A lone leucine juts from a helix on this target, with an arginine on one side of it and an aspartate on the other. Beyond it, small alanines lie among histidines and more arginines, giving a binder a greasy strip with a charged border. The target is a DUF222 domain-containing protein from Aeromicrobium, possibly just one domain of it, and the binder was a helical minibinder of 66 residues. Every structure here was computed, and every verdict on binding came from assessing those predicted interfaces, with nothing measured.

Target sequence: MAPDMANALIQRQHLIESRVSALAEAALAQQEAWLKRLGTPPAGDQRLERWLQELRTVVAYRDRYAVDSSAVLGDARSDAQRLDHARAAHAIRRARTISDEACDVSPVVDPRIAVRERSR

Starting binder: SSLMEILEENEEAFEIFLLAYLAQSMPGGKPSDQDIREFLEDFMEMFKDRPIIYEHGKRLYEKYSQ

Computed backbone of the complex, before any changes:
Amino acid sequence: MAPDMANALIQRQHLIESRVSALAEAALAQQEAWLKRLGTPPAGDQRLERWLQELRTVVAYRDRYAVDSSAVLGDARSDAQRLDHARAAHAIRRARTISDEACDVSPVVDPRIAVRERSR
Amino acid sequence: SSLMEILEENEEAFEIFLLAYLAQSMPGGKPSDQDIREFLEDFMEMFKDRPIIYEHGKRLYEKYSQ
Repeated sequence: MAPDMANALIQRQHLIESRVSALAEAALAQQEAWLKRLGTPPAGDQRLERWLQELRTVVAYRDRYAVDSSAVLGDARSDAQRLDHARAAHAIRRARTISDEACDVSPVVDPRIAVRERSR
Repeated sequence: SSLMEILEENEEAFEIFLLAYLAQSMPGGKPSDQDIREFLEDFMEMFKDRPIIYEHGKRLYEKYSQ
């Protein structure tokens, strides 16, 4: 690849990454409804950054294919979109897994068993 | 269409392409076997109407299920 072409591709990639980061920040600030499909942003810097990376993948998909519905990914039509859809769907799975790993509360924990402040 | 035709015609190219394609979206660029299996489940669902592509996905899934 010619150096001028390589430099242009690198600059385009940087601009895309900046746009995606801004869109992800905006979605979080506005608490957009579709974010619930990714689970709760986890505590912990490393887990949060992993989760944010998956969010950026989903936001990039939504931006590229102009998904503006409450459905996270919408319908895919072309072969290229179907391929990207599968990758974005996997990012959603990864985000949910990261969110669940950070959860301290077991769904089956009975509050009465916690007997409470006495057992600290 | 030409990418999908290449992936249909060459199962080795299919594996190389899909693993690289998945890796591009992942931190560190190295998917685990579980990541590969989960991605292939979503991939196969999207390509149910393409028998050759679907079967390539299924064989790759089985490879990473061992």

That leucine is the target's L83. In the starting model, the binder's F17, Y21 and F43 gathered around it, while the binder's third helix ran along the target from R82 to R93. Each round edited the running best, which at first was this starting design.

Round 1 made three edits: F to I at position 17, L to V at position 22 and F to M at position 43. Predicted affinity was far lower, and the model could no longer place the binder with confidence. Both phenylalanines had rested on the target's L83, while L22 only grazed its R87 and H90. Losing the rings around L83 is a plausible cause, though the edits cannot be judged separately.

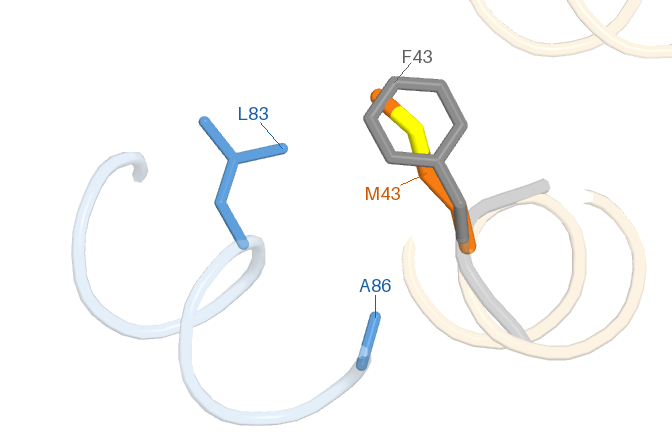
The F to M edit at position 43 near L83 and A86, with the old side chain in gray, the new one in orange and target residues in blue. These views use one predicted model apiece and draw its polar contacts as dashes; some don't hold up in repeat predictions, and the text doesn't count them.

Round 2 changed D to P at position 33, and predicted affinity stayed about level. Neither residue made lasting contact with the target. Proline often disrupts helices, but this one sat near the start of the third helix, where it is usually tolerated. The edit was not kept.

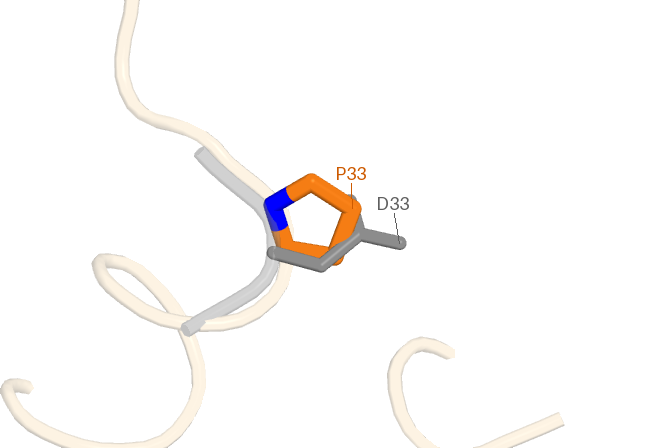
The D to P edit at position 33, with no target residue near enough to draw.

In round 3, F to L at position 39 made the design far less likely to bind, by the model. F39 had reached from the third helix to the target's A86, R87 and H90, and the variant had no reliable pose. Leucine is also hydrophobic, so the ring's size and flat shape probably mattered.

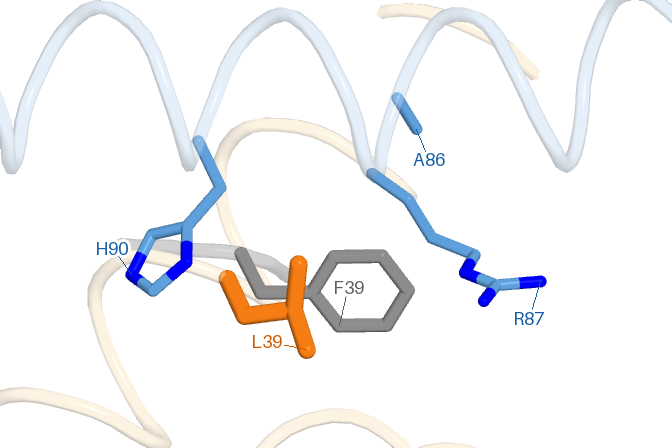
The F to L edit at position 39, beside the target's A86, R87 and H90.

Round 4 combined L to M at position 18, D to L at position 42 and M to L at position 46. Predicted affinity was higher, and this became the running best. On the second helix, M18 settled against the target's L83, which the leucine had hardly reached. On the third, L42 gave up the aspartate's salt bridge to R93 but lay against A86, A89, H90 and R93. L46 kept the backbone hydrogen bond to R82 and the contacts with R82 and H85, and added A86. Nearby, the binder's F47 shifted from L83 toward D79. Better nonpolar cover of the strip may explain the gain, but no single edit can claim it.

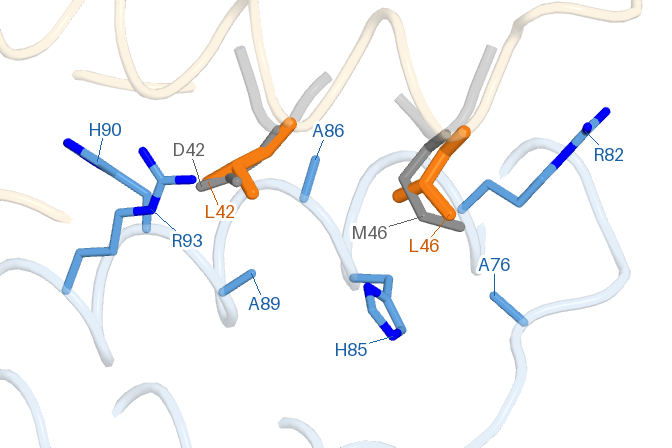
The D to L edit at position 42 and M to L at position 46, with target residues including R82, H85, A86, A89, H90 and R93.

Round 5 tried I to T at position 16, which left the design about as likely to bind, by the model. This second-helix position had no persistent contact with the target before or after, so the added polarity seemed to matter little. The running best stood.

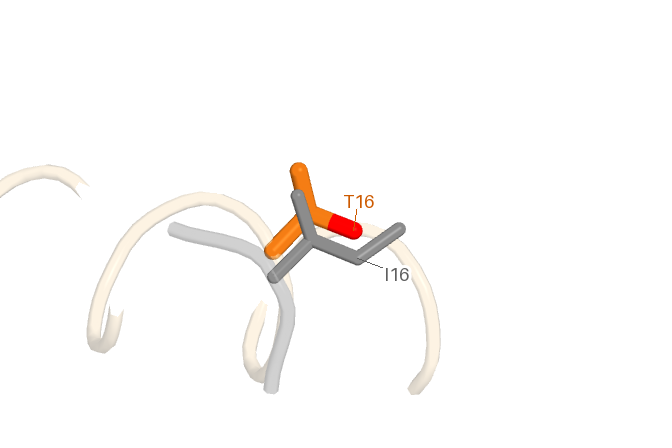
The I to T edit at position 16, with no target residue within drawing range.

With Y to I at position 21 in round 6, predicted affinity was lower. Y21 had lain against the target's L83 and R87 and formed hydrogen bonds with D84 and R87. Isoleucine only brushed L83 and R87, and the binder's M18 and S25 lost their contacts too. A short, branched side chain apparently could not replace a ring with a polar edge.

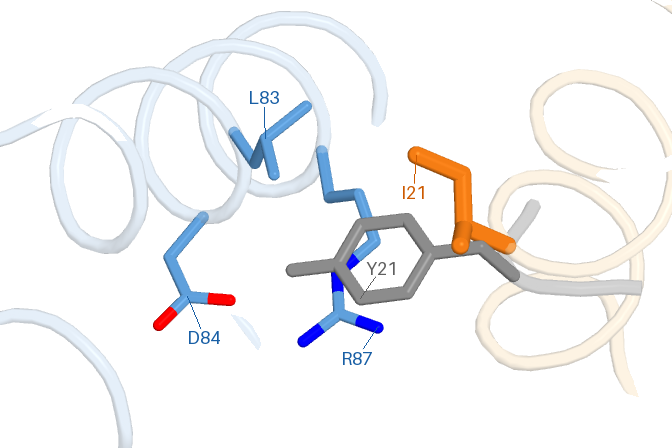
The Y to I edit at position 21, facing the target's L83, D84 and R87.

Round 7 changed F to M at position 17, and the design was less likely to bind, by the model. The phenylalanine had pressed on the target's L83, whereas methionine found no stable contact. The rigid ring probably held that surface better than a flexible chain.

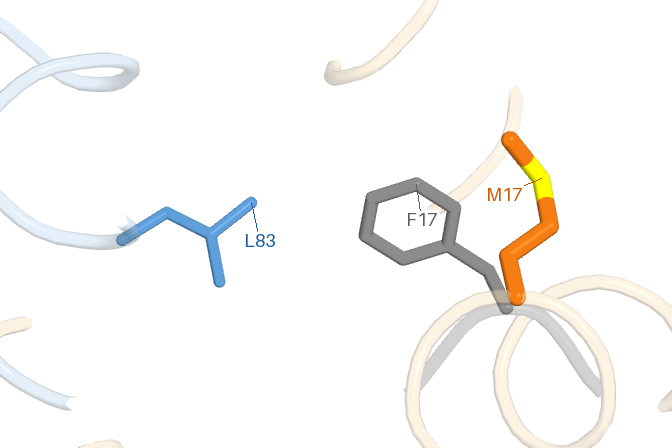
The F to M edit at position 17, near the target's L83.

Round 8 brought F to Q at position 47, and predicted affinity was much lower. F47, at the end of the third helix, had rested against the target's D79 and R82. With glutamine, no trustworthy pose emerged. Although those partners are charged, their carbon atoms offer a surface to pack against, which the phenyl ring seemed to suit.

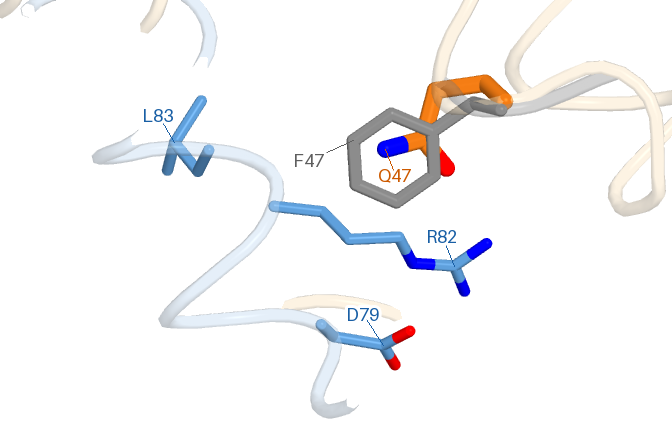
The F to Q edit at position 47 near D79, R82 and L83, with the variant overlaid on the earlier pose.

Round 9 joined M to Y at position 4, L to M at position 42 and F to Y at position 47. By the model, the result was far less likely to bind, and its placement was uncertain. M4, on the first helix, and F47 had both touched the target's D79, while L42 covered the alanines. Larger residues may have crowded the area near D79, but the contacts cannot settle this.

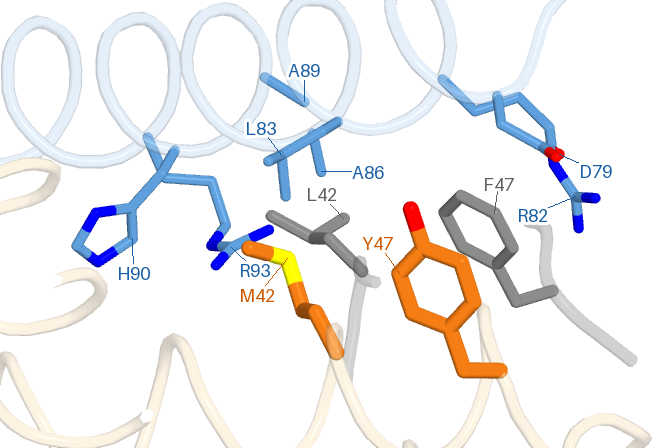
The L to M edit at position 42 and F to Y at position 47, along the target's D79, R82, L83, A86, A89, H90 and R93.

For R to E at position 50, in round 10, predicted affinity was lower. This loop arginine had formed a salt bridge with the target's D79 while sitting near the like charge of R82. Glutamate reversed the arrangement, pairing with R82 and lying near D79. The trade was evidently uneven, perhaps because the binder's D49 already paired with R82.

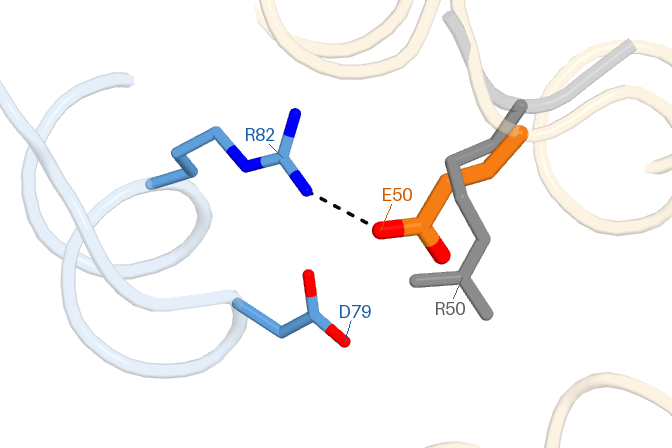
The R to E edit at position 50, between the target's D79 and R82.

Round 11 made the edits Y to Q at position 21, L to E at position 46 and F to Q at position 47. Predicted affinity fell a long way, and the model offered no dependable pose. Polar side chains had replaced the packing on the target's L83 and R87 and around R82. The edit at position 47 had been very costly by itself, so this says little about the other two.

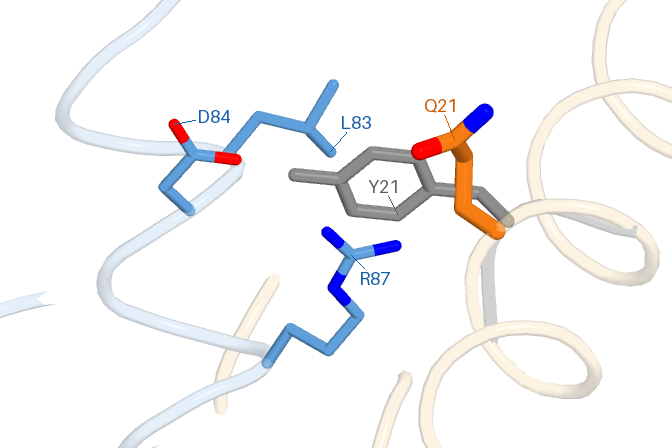
The Y to Q edit at position 21 near L83, D84 and R87, with the variant set on the earlier pose.

Round 12 took Y to Q at position 21, Q to I at position 24 and M to D at position 26. This design was much less likely to bind, by the model, which could not settle on a placement. Y21 and Q24 had both hydrogen-bonded to the target's R87, and M26, in the following loop, had leaned on R94. Isoleucine cannot make a side-chain hydrogen bond and glutamine lacks a ring, but each edit's share is unknown.

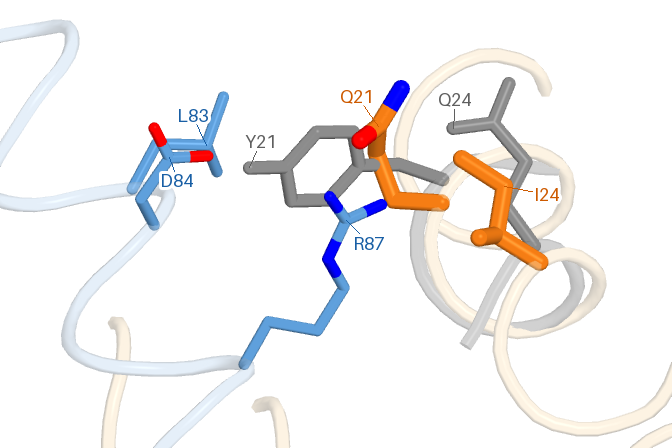
The Y to Q edit at position 21 and Q to I at position 24 near L83, D84 and R87, superimposed on the earlier pose.

In round 13 the edit was F to Y at position 39, and predicted affinity was far lower. F39 had sat against the target's A86 and R87, and a single added hydroxyl left the pose in doubt. The space may be too snug, or too shielded from water, for that group.

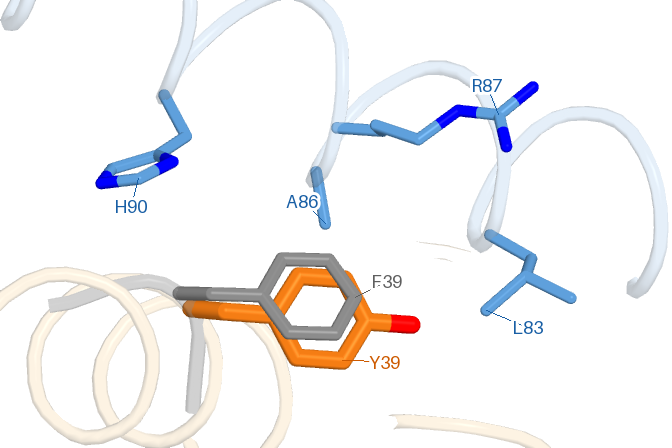
The F to Y edit at position 39 near L83, A86, R87 and H90, with the variant placed on the earlier pose.

Round 14 grouped M to E at position 18, D to E at position 35 and F to W at position 39. The model rated it far less likely to bind and gave it no convincing pose. The old residues had touched the target's L83, H90, and A86 and R87, respectively. A charge beside L83 or an oversized ring at position 39 could each have been responsible.

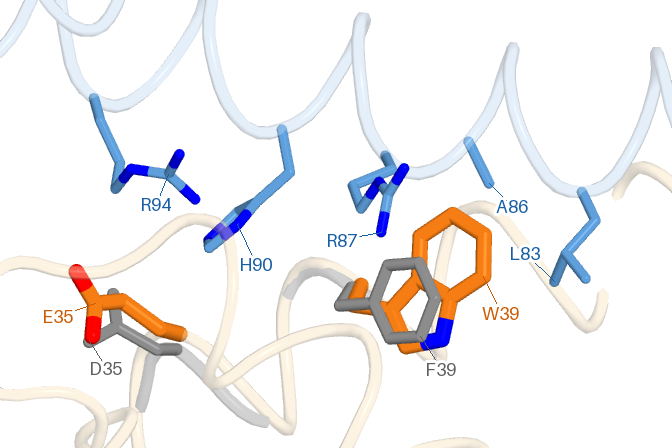
The F to W edit at position 39 and D to E at position 35 near L83, A86, R87, H90 and R94, overlaid on the earlier pose.

Round 15 introduced L to D at position 22, L to S at position 46 and F to W at position 47. Predicted affinity was much lower. S46 kept the backbone hydrogen bond to the target's R82 but lost the packing on R82, H85 and A86. W47 met D79 and R82 as phenylalanine had, and position 22 remained at the fringe. The lost packing at position 46 is the most visible suspect, though it was not tested alone.

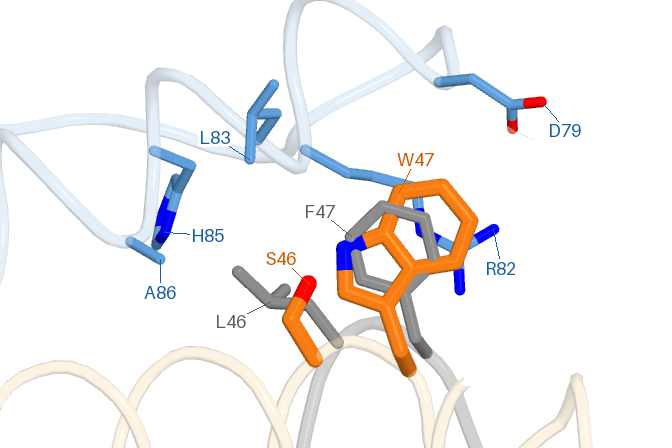
The F to W edit at position 47 and L to S at position 46, by the target's D79, R82, L83, H85 and A86.

Round 16 changed Y to H at position 21. Predicted affinity was higher, making this the running best. Histidine gave up the hydrogen bonds to the target's D84 but kept the packing on L83 and R87 and the backbone bond to R87. It added hydrogen bonds to R87 and to the backbone of L83, and the binder's F47 regained contact with L83. Together with the isoleucine result, this suggests the position suits a ring that can hydrogen-bond, with the smaller one fitting more closely.

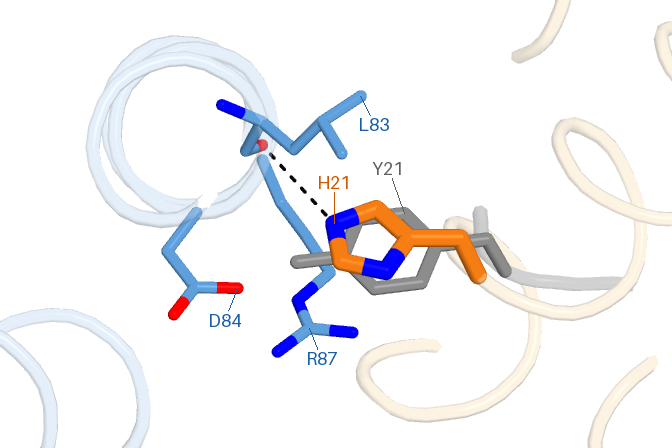
The Y to H edit at position 21, beside the target's L83, D84 and R87.

After D to K at position 49 in round 17, the design was far less likely to bind, by the model, and lacked a credible pose. This loop aspartate had formed a salt bridge with the target's R82. Lysine probably replaced attraction with repulsion, right beside the binder's own positive R50.

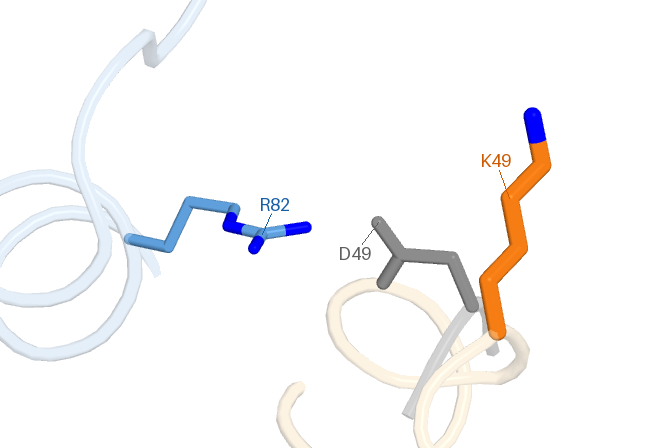
The D to K edit at position 49 near the target's R82, with the variant set on the earlier pose.

Round 18 tested L to H at position 42, and predicted affinity was essentially unchanged. Histidine still covered the target's A86, A89 and H90, although it lost R93, and the binder's F39 picked up H90. Covering that patch seemed to matter more than being strictly hydrophobic. Leucine stayed.

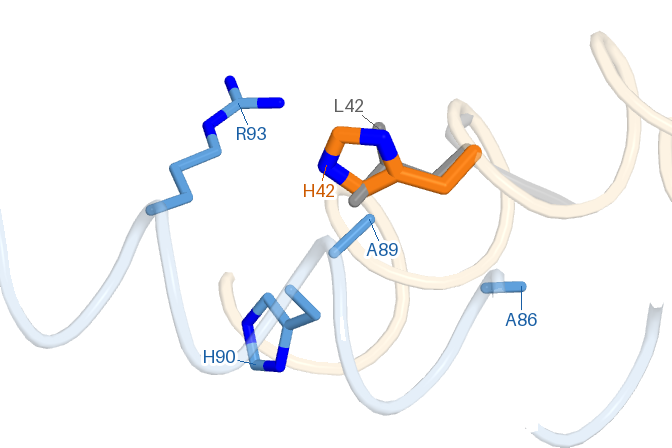
The L to H edit at position 42, over the target's A86, A89, H90 and R93.

Round 19 returned to F to L at position 39, now on the improved design, and predicted affinity was far lower. Leucine touched the target's A86 and H90 but no longer R87. The binder's M18 and H21 also lost their hold on L83, including the histidine's hydrogen bond to its backbone. F39 may therefore help seat the second helix as well as making its own contacts.

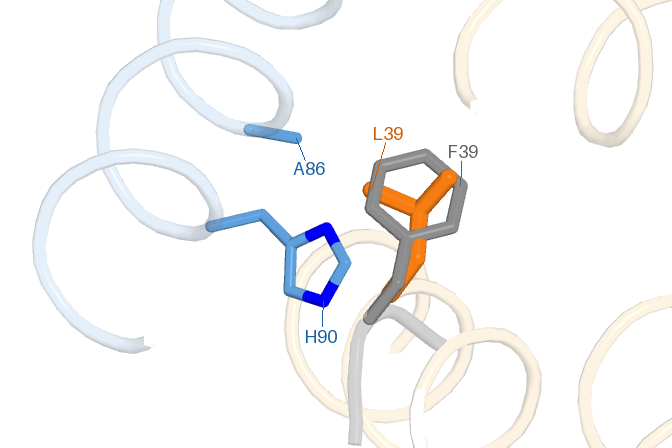
The F to L edit at position 39 near the target's A86 and H90, with the old binder overlaid on the new pose.

The best design overall was the one from round 16. It carried L to M at position 18, Y to H at position 21, D to L at position 42 and M to L at position 46. Its predicted affinity was far higher than the starting binder's, and its interface was modelled with confidence.

Final binder: SSLMEILEENEEAFEIFMLAHLAQSMPGGKPSDQDIREFLELFMELFKDRPIIYEHGKRLYEKYSQ

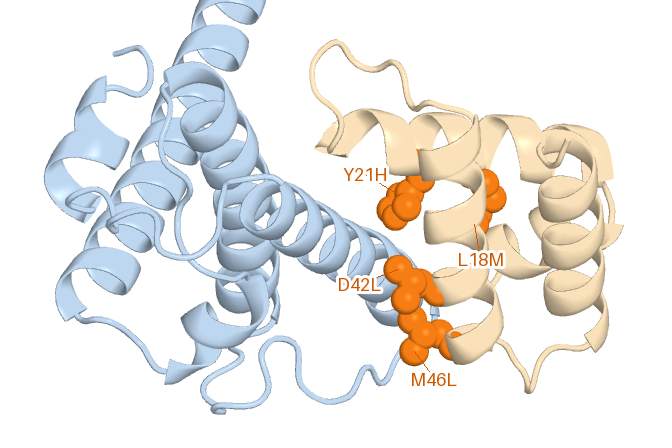
The whole final complex, with the target in pale blue, the binder in pale orange and side chains that differ from the start as orange spheres.

For this target, the predictions favor a close hydrophobic collar around L83, supplied here by the binder's F17, M18, F43 and F47. They favor phenylalanine at position 39, against the target's A86 and R87, and a small hydrogen-bonding ring at position 21, where histidine did best. Over the alanine strip, they favor side chains large enough to cover it, with leucine or histidine at position 42 and, less certainly, leucine at position 46. At the border, they favor a negative residue at position 49 for the target's R82 and a positive one at position 50 for its D79. The edits they disfavor are reversing those charges, giving up the rings at positions 17, 21 or 47, and making even modest changes to F39.